# Substitutions in an antibody Fv against an Arsenophonus effector

The starting design is an antibody Fv that sits across a largely helical face of its target, a secreted effector protein from Arsenophonus.

Starting Fv: VH: EVQLVQSGAEVKKPGASVKVSCKASGYTFTSYIIHWVRQAPGQGLEWMGRIIPNTGETNYAQKFQGRVTMTRDTSISTAYMELSRLRSDDTAVYYCARGSLSYWGQGTLVTVSS VL: QSVLTQPPSVSEAPRQRVTISCSGSSSFMLFAVVHWYQQLPGKAPKLLIYYNDERAAGVSDRFSGSKSGTSASLAISGLQSEDEADYYCAALDTNIPAYVFGGGTKLTVL

Target: MSLSIGKNFFIREKISIGDIKEIQKNNSPIQLTLWEKIKDFFFSTGKEKAYSCIAKLNNALTELNSIEAKKHFLTLKDLASEEYKNHFLEYCYHDNYGEKIKVFELKDNRWETIIKFDYSSDENFFSYRILDVKITNL

This is the structural model for those sequences.
Amino acid sequence: MSLSIGKNFFIREKISIGDIKEIQKNNSPIQLTLWEKIKDFFFSTGKEKAYSCIAKLNNALTELNSIEAKKHFLTLKDLASEEYKNHFLEYCYHDNYGEKIKVFELKDNRWETIIKFDYSSDENFFSYRILDVKITNL
Amino acid sequence: EVQLVQSGAEVKKPGASVKVSCKASGYTFTSYIIHWVRQAPGQGLEWMGRIIPNTGETNYAQKFQGRVTMTRDTSISTAYMELSRLRSDDTAVYYCARGSLSYWGQGTLVTVSS
Amino acid sequence: QSVLTQPPSVSEAPRQRVTISCSGSSSFMLFAVVHWYQQLPGKAPKLLIYYNDERAAGVSDRFSGSKSGTSASLAISGLQSEDEADYYCAALDTNIPAYVFGGGTKLTVL
């Protein structure tokens, strides 16, 4: 039995047994889990770019970078087939102090939120959630 | 224009501590992570840790755990890195950098000599 | 701990093209996003390429980046004497989180 991490259309490099053990040792399941939930949103010709874009989005969120996070979220939406573009939500609301909060939300094929981030226009607030991991910069 | 301006060079004896400052301007200080990176003479770049300025939350490289303290003062948009129990192999240029290491301070030479 | 490996040095003639590699374990590199930095003698590092392949503002289009599988590359075309510098790759390990640097590559233009 062979395990192929990233063997889909976007990763063309052959994965060895040694690679599998190294991956299990370091445990990078968030990006792979995200990909497995949304990979069918993308045509085969766009899957490599979409997988790369998820990595970029995850990096931007980890660094609390709202500008790069928005950029990579919208790029990922642009790569999705028309059928799935409505799983990429963008909306806003005003908090109790009147500050405008922008929200970006990605729902999987079961319409469960798997990525959400929100930030204030004055950049003093940033919060994100990937799967079950939530970080806020209060 | 984004700028990170660091405190001046320091000469320290072994066993002492040093505190390097990094004053930010040209952006909202609390919106970006500050990293600290050092470079020994003739050597490569070494990540030391980072601070989230809004919360004060820190994460340190294991090599420096127990000797490094990263702090900030949001009222003056300044990050600090303090390294204690200095030894000669701590002689290096110390840099602060913002976000994805996109903007760097000019560096602070810390020389540890007896 | 994650490691990024670069050649210690590369050299090439003026006006030619050079590539600098950055590699690591599959468990890290398959999920990594790579940034590239130029460090001129006596200066702080300067961002060249971020997010694998995007040029930073003001960076010449002679510089380009790519990433495939477990390897990333910085390419410099039309080599000039002012390109002599040390070049570093870096990637964030999002699980810690912590940045990892390559050992650096000294570029000589002969």

All structures and binding changes described here are computed, not measured in the lab. Binder residues are labelled VH or VL and numbered sequentially along each chain.

VH His35, VH Ser100 and VL Tyr99 all hydrogen-bond to target Glu63, while VH Ile33 and VL Leu92 pack against it. To one side, VH loops reach target Glu123, Asn124 and Asn137. To the other, VL covers the helical surface around target Lys56 and Glu68 and extends as far as target Asp19. Each variant is built on the running best, initially this design.

## VH H35R

VH H35R is a predicted loss for binding. In CDR-H1, the histidine's hydrogen bond to target Glu63 becomes an arginine salt bridge, and VL Thr94 gains a hydrogen bond to target Asn58.

These contacts look favorable and do not explain the loss. The longer arginine may fit poorly among the other side chains gathered around that glutamate. The starting design remains the running best.

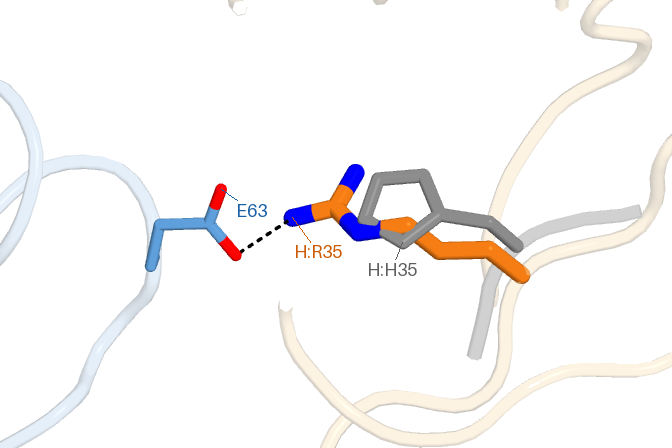
VH H35R beside target Glu63, with the old side chain in gray, the new one in orange and the target in blue. Throughout, dashed lines are the polar contacts of just the one model drawn; only those that persist from model to model count as bonds in the text.

## VH S100D

As a result of VH S100D, predicted affinity toward the target rises. The CDR-H3 serine hydrogen-bonds to target Glu63. Aspartate bonds to that residue through its own backbone, packs against it and adds a hydrogen bond to target Asn65. Elsewhere, VL Tyr51 gains a hydrogen bond and packing with target Asn59, while VL Thr94 trades its contact there for a bond to target Asn58.

The richer polar network apparently outweighs the cost of bringing two negative charges together. This substitution is carried forward.

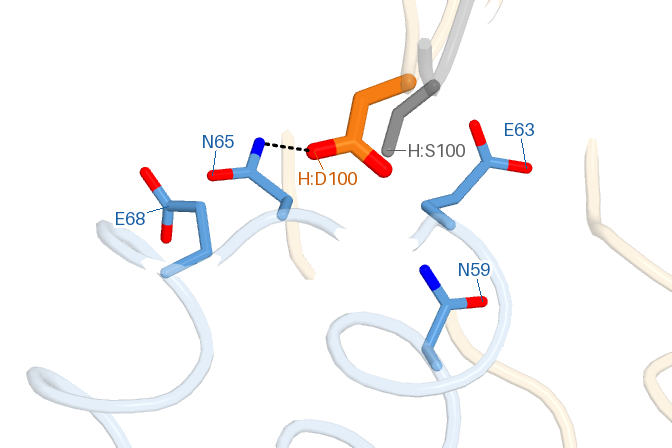
VH S100D with target Asn59, Glu63, Asn65 and Glu68.

## VL V33W

Relative to the running best, VL V33W seems to strongly disfavor complex formation in the prediction. The CDR-L1 valine rests against target Ala55, Lys56 and Asn59. With tryptophan, the Fv can no longer be placed reliably, so its new contacts are unknown. Most likely, a space that suits valine cannot hold an indole ring. Valine stays.

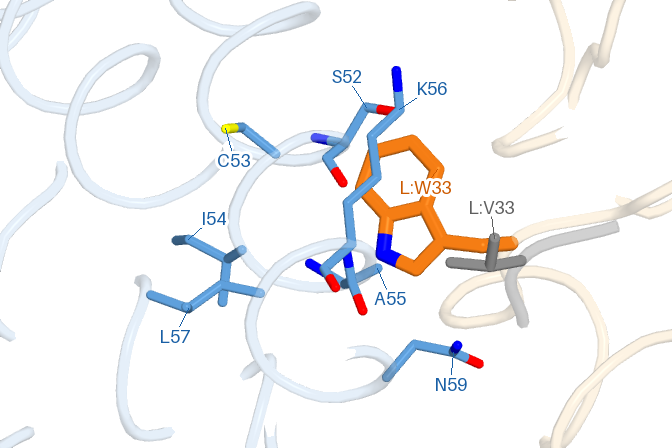
VL V33W laid onto the earlier design's pose, near target Ser52, Ala55, Lys56 and Asn59.

## VL P97E

Introduced into the binder, VL P97E leaves modelled affinity about the same. Proline and glutamate both lie against target Thr62 from this CDR-L3 position, and VH Ser31 picks up a hydrogen bond to target Glu123. The new carboxylate finds no charged partner, which may be why it adds little. The substitution is not kept.

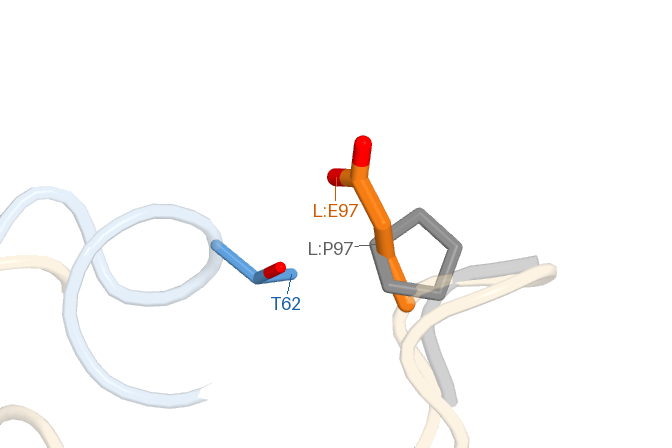
VL P97E beside target Thr62.

## VL F31S

VL F31S is predicted to be roughly binding-neutral. In the running best, this CDR-L1 phenylalanine contacts target Pro29, Gln31 and Leu32, whereas serine reaches only Gln31. Losing the ring at so little cost suggests that its packing contributes less than its size would imply. The running best is unchanged.

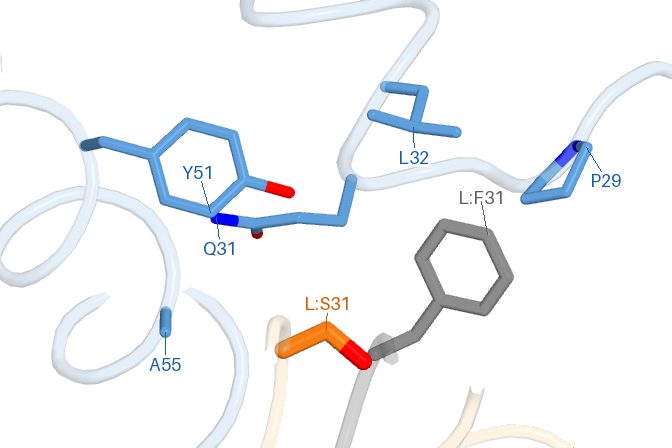
VL F31S with target Pro29, Gln31, Leu32, Tyr51 and Ala55.

## VH H35Y + VL S27R + VL N52Y + VL Y99K

As a result of VH H35Y + VL S27R + VL N52Y + VL Y99K, computed affinity drops sharply. Beforehand, VH His35 hydrogen-bonds to target Glu63 and VL Tyr99 packs against it. VL Ser27 bonds to target Glu22, and VL Asn52 only grazes target Ser52 and Lys56.

The variant yields no trustworthy bound structure. Disturbing two neighbors of target Glu63 at once is a plausible cause, but no single substitution can be blamed. All four are discarded.

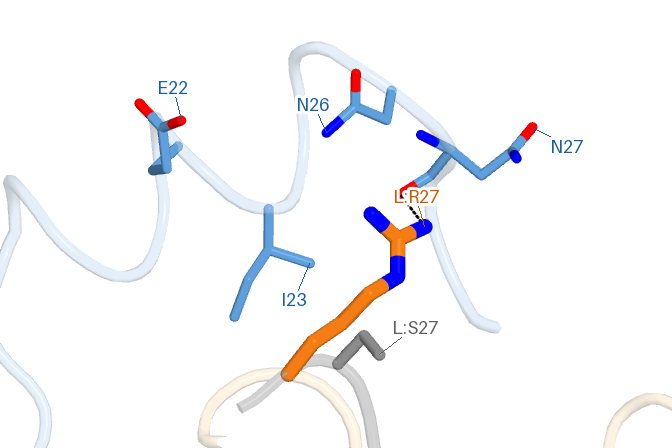
VL S27R with target Glu22, Ile23, Asn26 and Asn27.

## VL F31K

Relative to the running best, VL F31K is expected to disfavor complex formation. The ring's packing against target Pro29, Gln31 and Leu32 gives way to faint lysine contacts with target Gln31 and Ala55.

Because serine is tolerated here, loss of the ring is an insufficient explanation. More likely, lysine brings a cost of its own by placing a long, charged side chain at the interface without a partner. Phenylalanine stays.

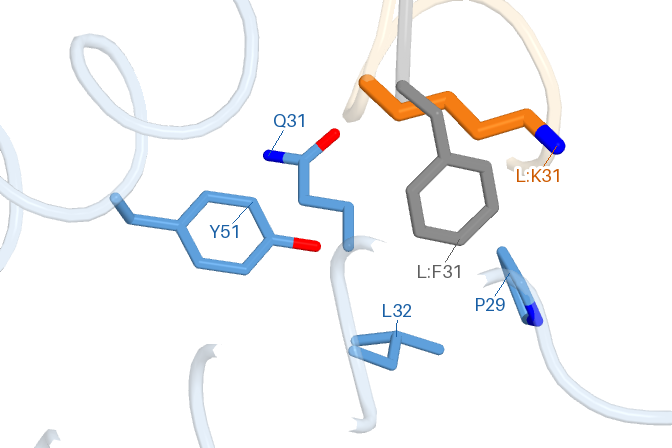
VL F31K with target Pro29, Gln31, Leu32 and Tyr51.

## VH Y32F

Introduced into the binder, VH Y32F gives a predicted affinity that is essentially conserved. The CDR-H1 tyrosine skims target Asn65 and Ile67, and phenylalanine is similarly loose against target Asn65 and Glu123. The hydroxyl therefore seems dispensable. VL Ser27 gains contacts with target Ile23 and Asn26 without evident benefit, and the variant is set aside.

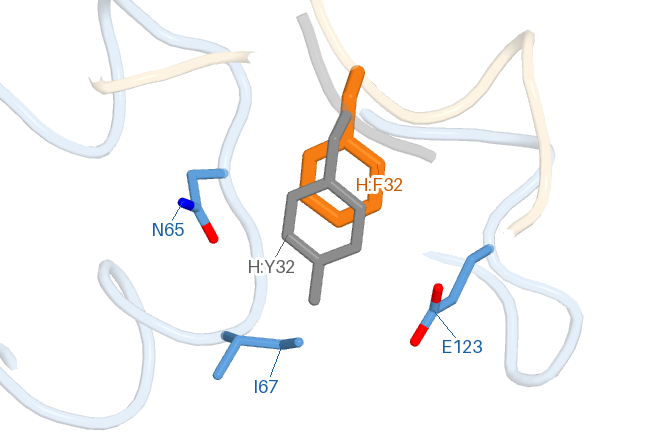
VH Y32F with target Asn65, Ile67 and Glu123.

## VL S26N

VL S26N is close to binding-neutral in the model. At this CDR-L1 position, serine and asparagine both touch and hydrogen-bond to target Asp19. One small polar side chain appears to stand in for the other, and serine is retained.

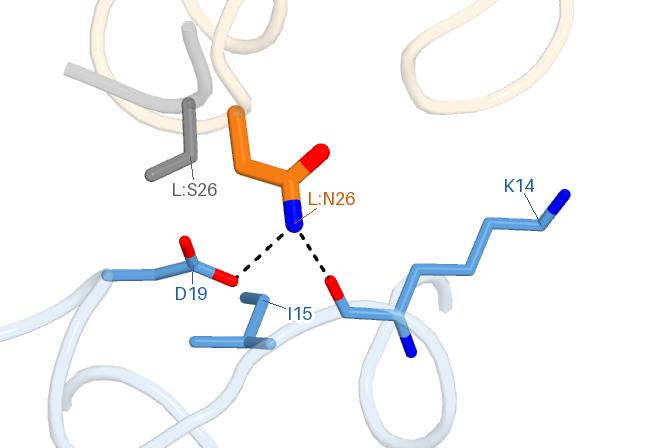
VL S26N with target Lys14, Ile15 and Asp19.

## VL L92I

As a result of VL L92I, much of the predicted affinity is lost. The CDR-L3 leucine fits against target Asn59, Thr62 and Glu63, but isoleucine keeps only the Glu63 contact. The effect reaches the other chain, where VH Asp100 loses its hydrogen bonds to target Glu63 and Asn65.

Isoleucine matches leucine in size but branches closer to the backbone. In a snug site, that difference may be enough to unsettle the surrounding network. Leucine stays.

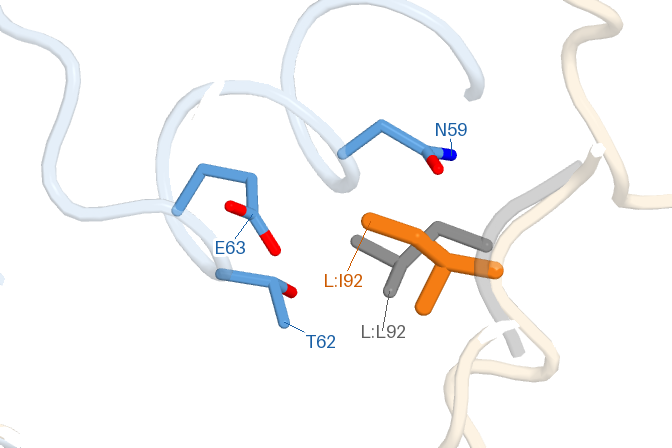
VL L92I with target Asn59, Thr62 and Glu63.

## VH S31E

Relative to the running best, VH S31E seems to leave modelled complex formation largely unaffected. The CDR-H1 serine hydrogen-bonds to the backbone of target Glu123. Glutamate instead packs against that residue, bringing like charges close. The added packing may offset the repulsion and the missing bond. The substitution is not adopted.

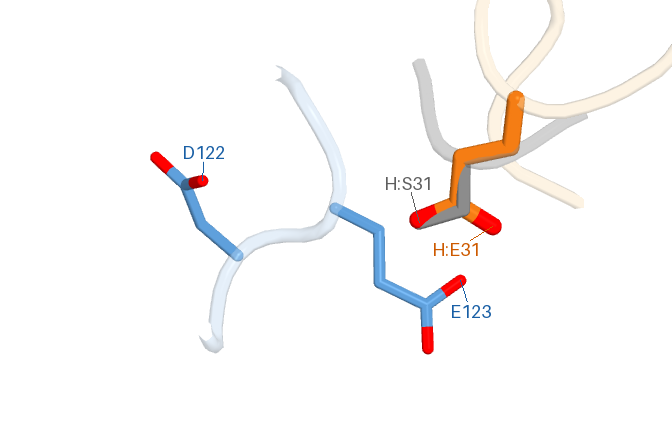
VH S31E with target Asp122 and Glu123.

## VH Y32R

Introduced into the binder, VH Y32R gives an improved predicted affinity. Where tyrosine only brushes the surface, arginine packs against and hydrogen-bonds to target Asn65, and forms a salt bridge with target Glu123. VH Arg50 also gains a bond to the backbone of target Thr62, while VH Ser31 loses its bond to the backbone of target Glu123.

A long, positive hydrogen-bond donor seems to reach polar partners that neither aromatic ring engages. VH Y32R joins VH S100D in the running best.

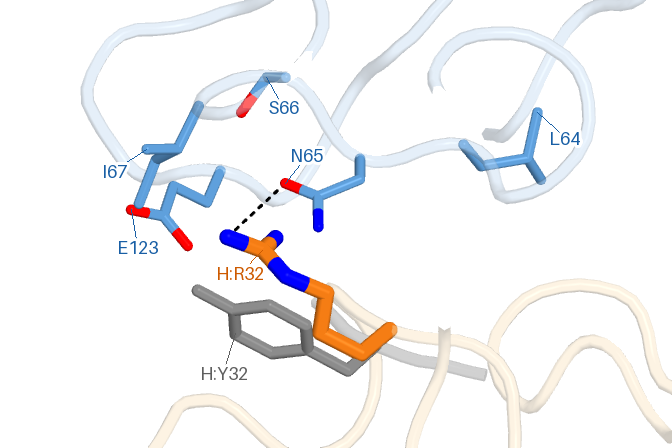
VH Y32R with target Leu64, Asn65, Ser66, Ile67 and Glu123.

## VL L30H

VL L30H is computed to be about neutral for binding. The CDR-L1 leucine leans on target Ile15, while histidine makes only glancing contact with target Gln31 and Tyr51. Hydrogen bonds from VH Arg50 to target Thr62 and from VH Asp100 to target Asn59 also disappear. These interactions appear to matter little, and the running best stays as it is.

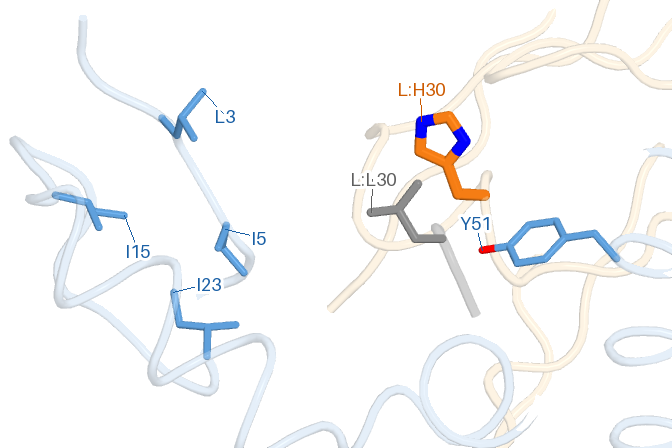
VL L30H with target Leu3, Ile5, Ile15, Ile23 and Tyr51.

## VH T55N + VL L30H + VL Y50K + VL E54T

As a result of VH T55N + VL L30H + VL Y50K + VL E54T, the binder gains predicted affinity. In CDR-H2, VH Thr55 hardly reaches the target's C-terminus. Asparagine hydrogen-bonds to the backbone of target Thr136 and Asn137 and packs against target Asn137 and Leu138.

In the VL framework, Lys50 replaces a marginal tyrosine contact with a salt bridge to target Glu68. VL E54T removes a negative charge near that same glutamate, at the price of a salt bridge to target Lys71. VL L30H again gives up target Ile15, and the same VH Arg50 and VH Asp100 bonds are lost, as is the bond from VL Ser26 to target Asp19.

Better backbone bonding and charge matching plausibly explain the gain. VL L30H is about neutral alone, and the other three are not tested separately, so none can take individual credit. All four are kept.

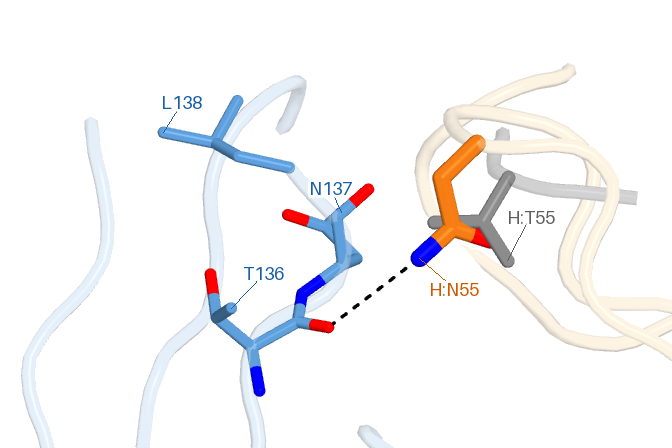
VH T55N with target Thr136, Asn137 and Leu138.

## The resulting design

The overall best design carries VH Y32R + T55N + S100D and VL L30H + Y50K + E54T. It is predicted to bind far better than the start, with a confidently modelled interface.

Final Fv: VH: EVQLVQSGAEVKKPGASVKVSCKASGYTFTSRIIHWVRQAPGQGLEWMGRIIPNNGETNYAQKFQGRVTMTRDTSISTAYMELSRLRSDDTAVYYCARGDLSYWGQGTLVTVSS VL: QSVLTQPPSVSEAPRQRVTISCSGSSSFMHFAVVHWYQQLPGKAPKLLIKYNDTRAAGVSDRFSGSKSGTSASLAISGLQSEDEADYYCAALDTNIPAYVFGGGTKLTVL

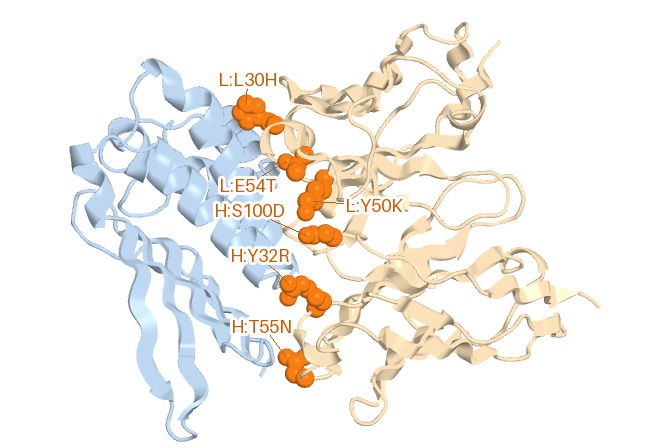
The whole final complex, with the target in pale blue, the binder in pale orange and side chains that differ from the start as orange spheres.

## What this target wants from a binder

The predictions favor a closely fitted core around target Glu63 and the helix preceding it. That means histidine at VH 35, leucine at VL 92 and a compact valine at VL 33, with VL Tyr99 alongside.

Around this core, they favor polar side chains with specific partners. VH Asp100 and VH Arg32 both hydrogen-bond to target Asn65 in the final model, although the arginine's salt bridge to target Glu123 does not persist. As a group, an amide at VH 55 facing the target's C-terminal backbone, a positive charge at VL 50 and a neutral residue at VL 54 near target Glu68 also appear beneficial.

VL 26, VL 30, VL 97 and VH 31 tolerate the single substitutions tried without gaining from them. The predictions argue against arginine at VH 35, great bulk at VL 33, isoleucine's branching at VL 92 and an unpaired lysine at VL 31.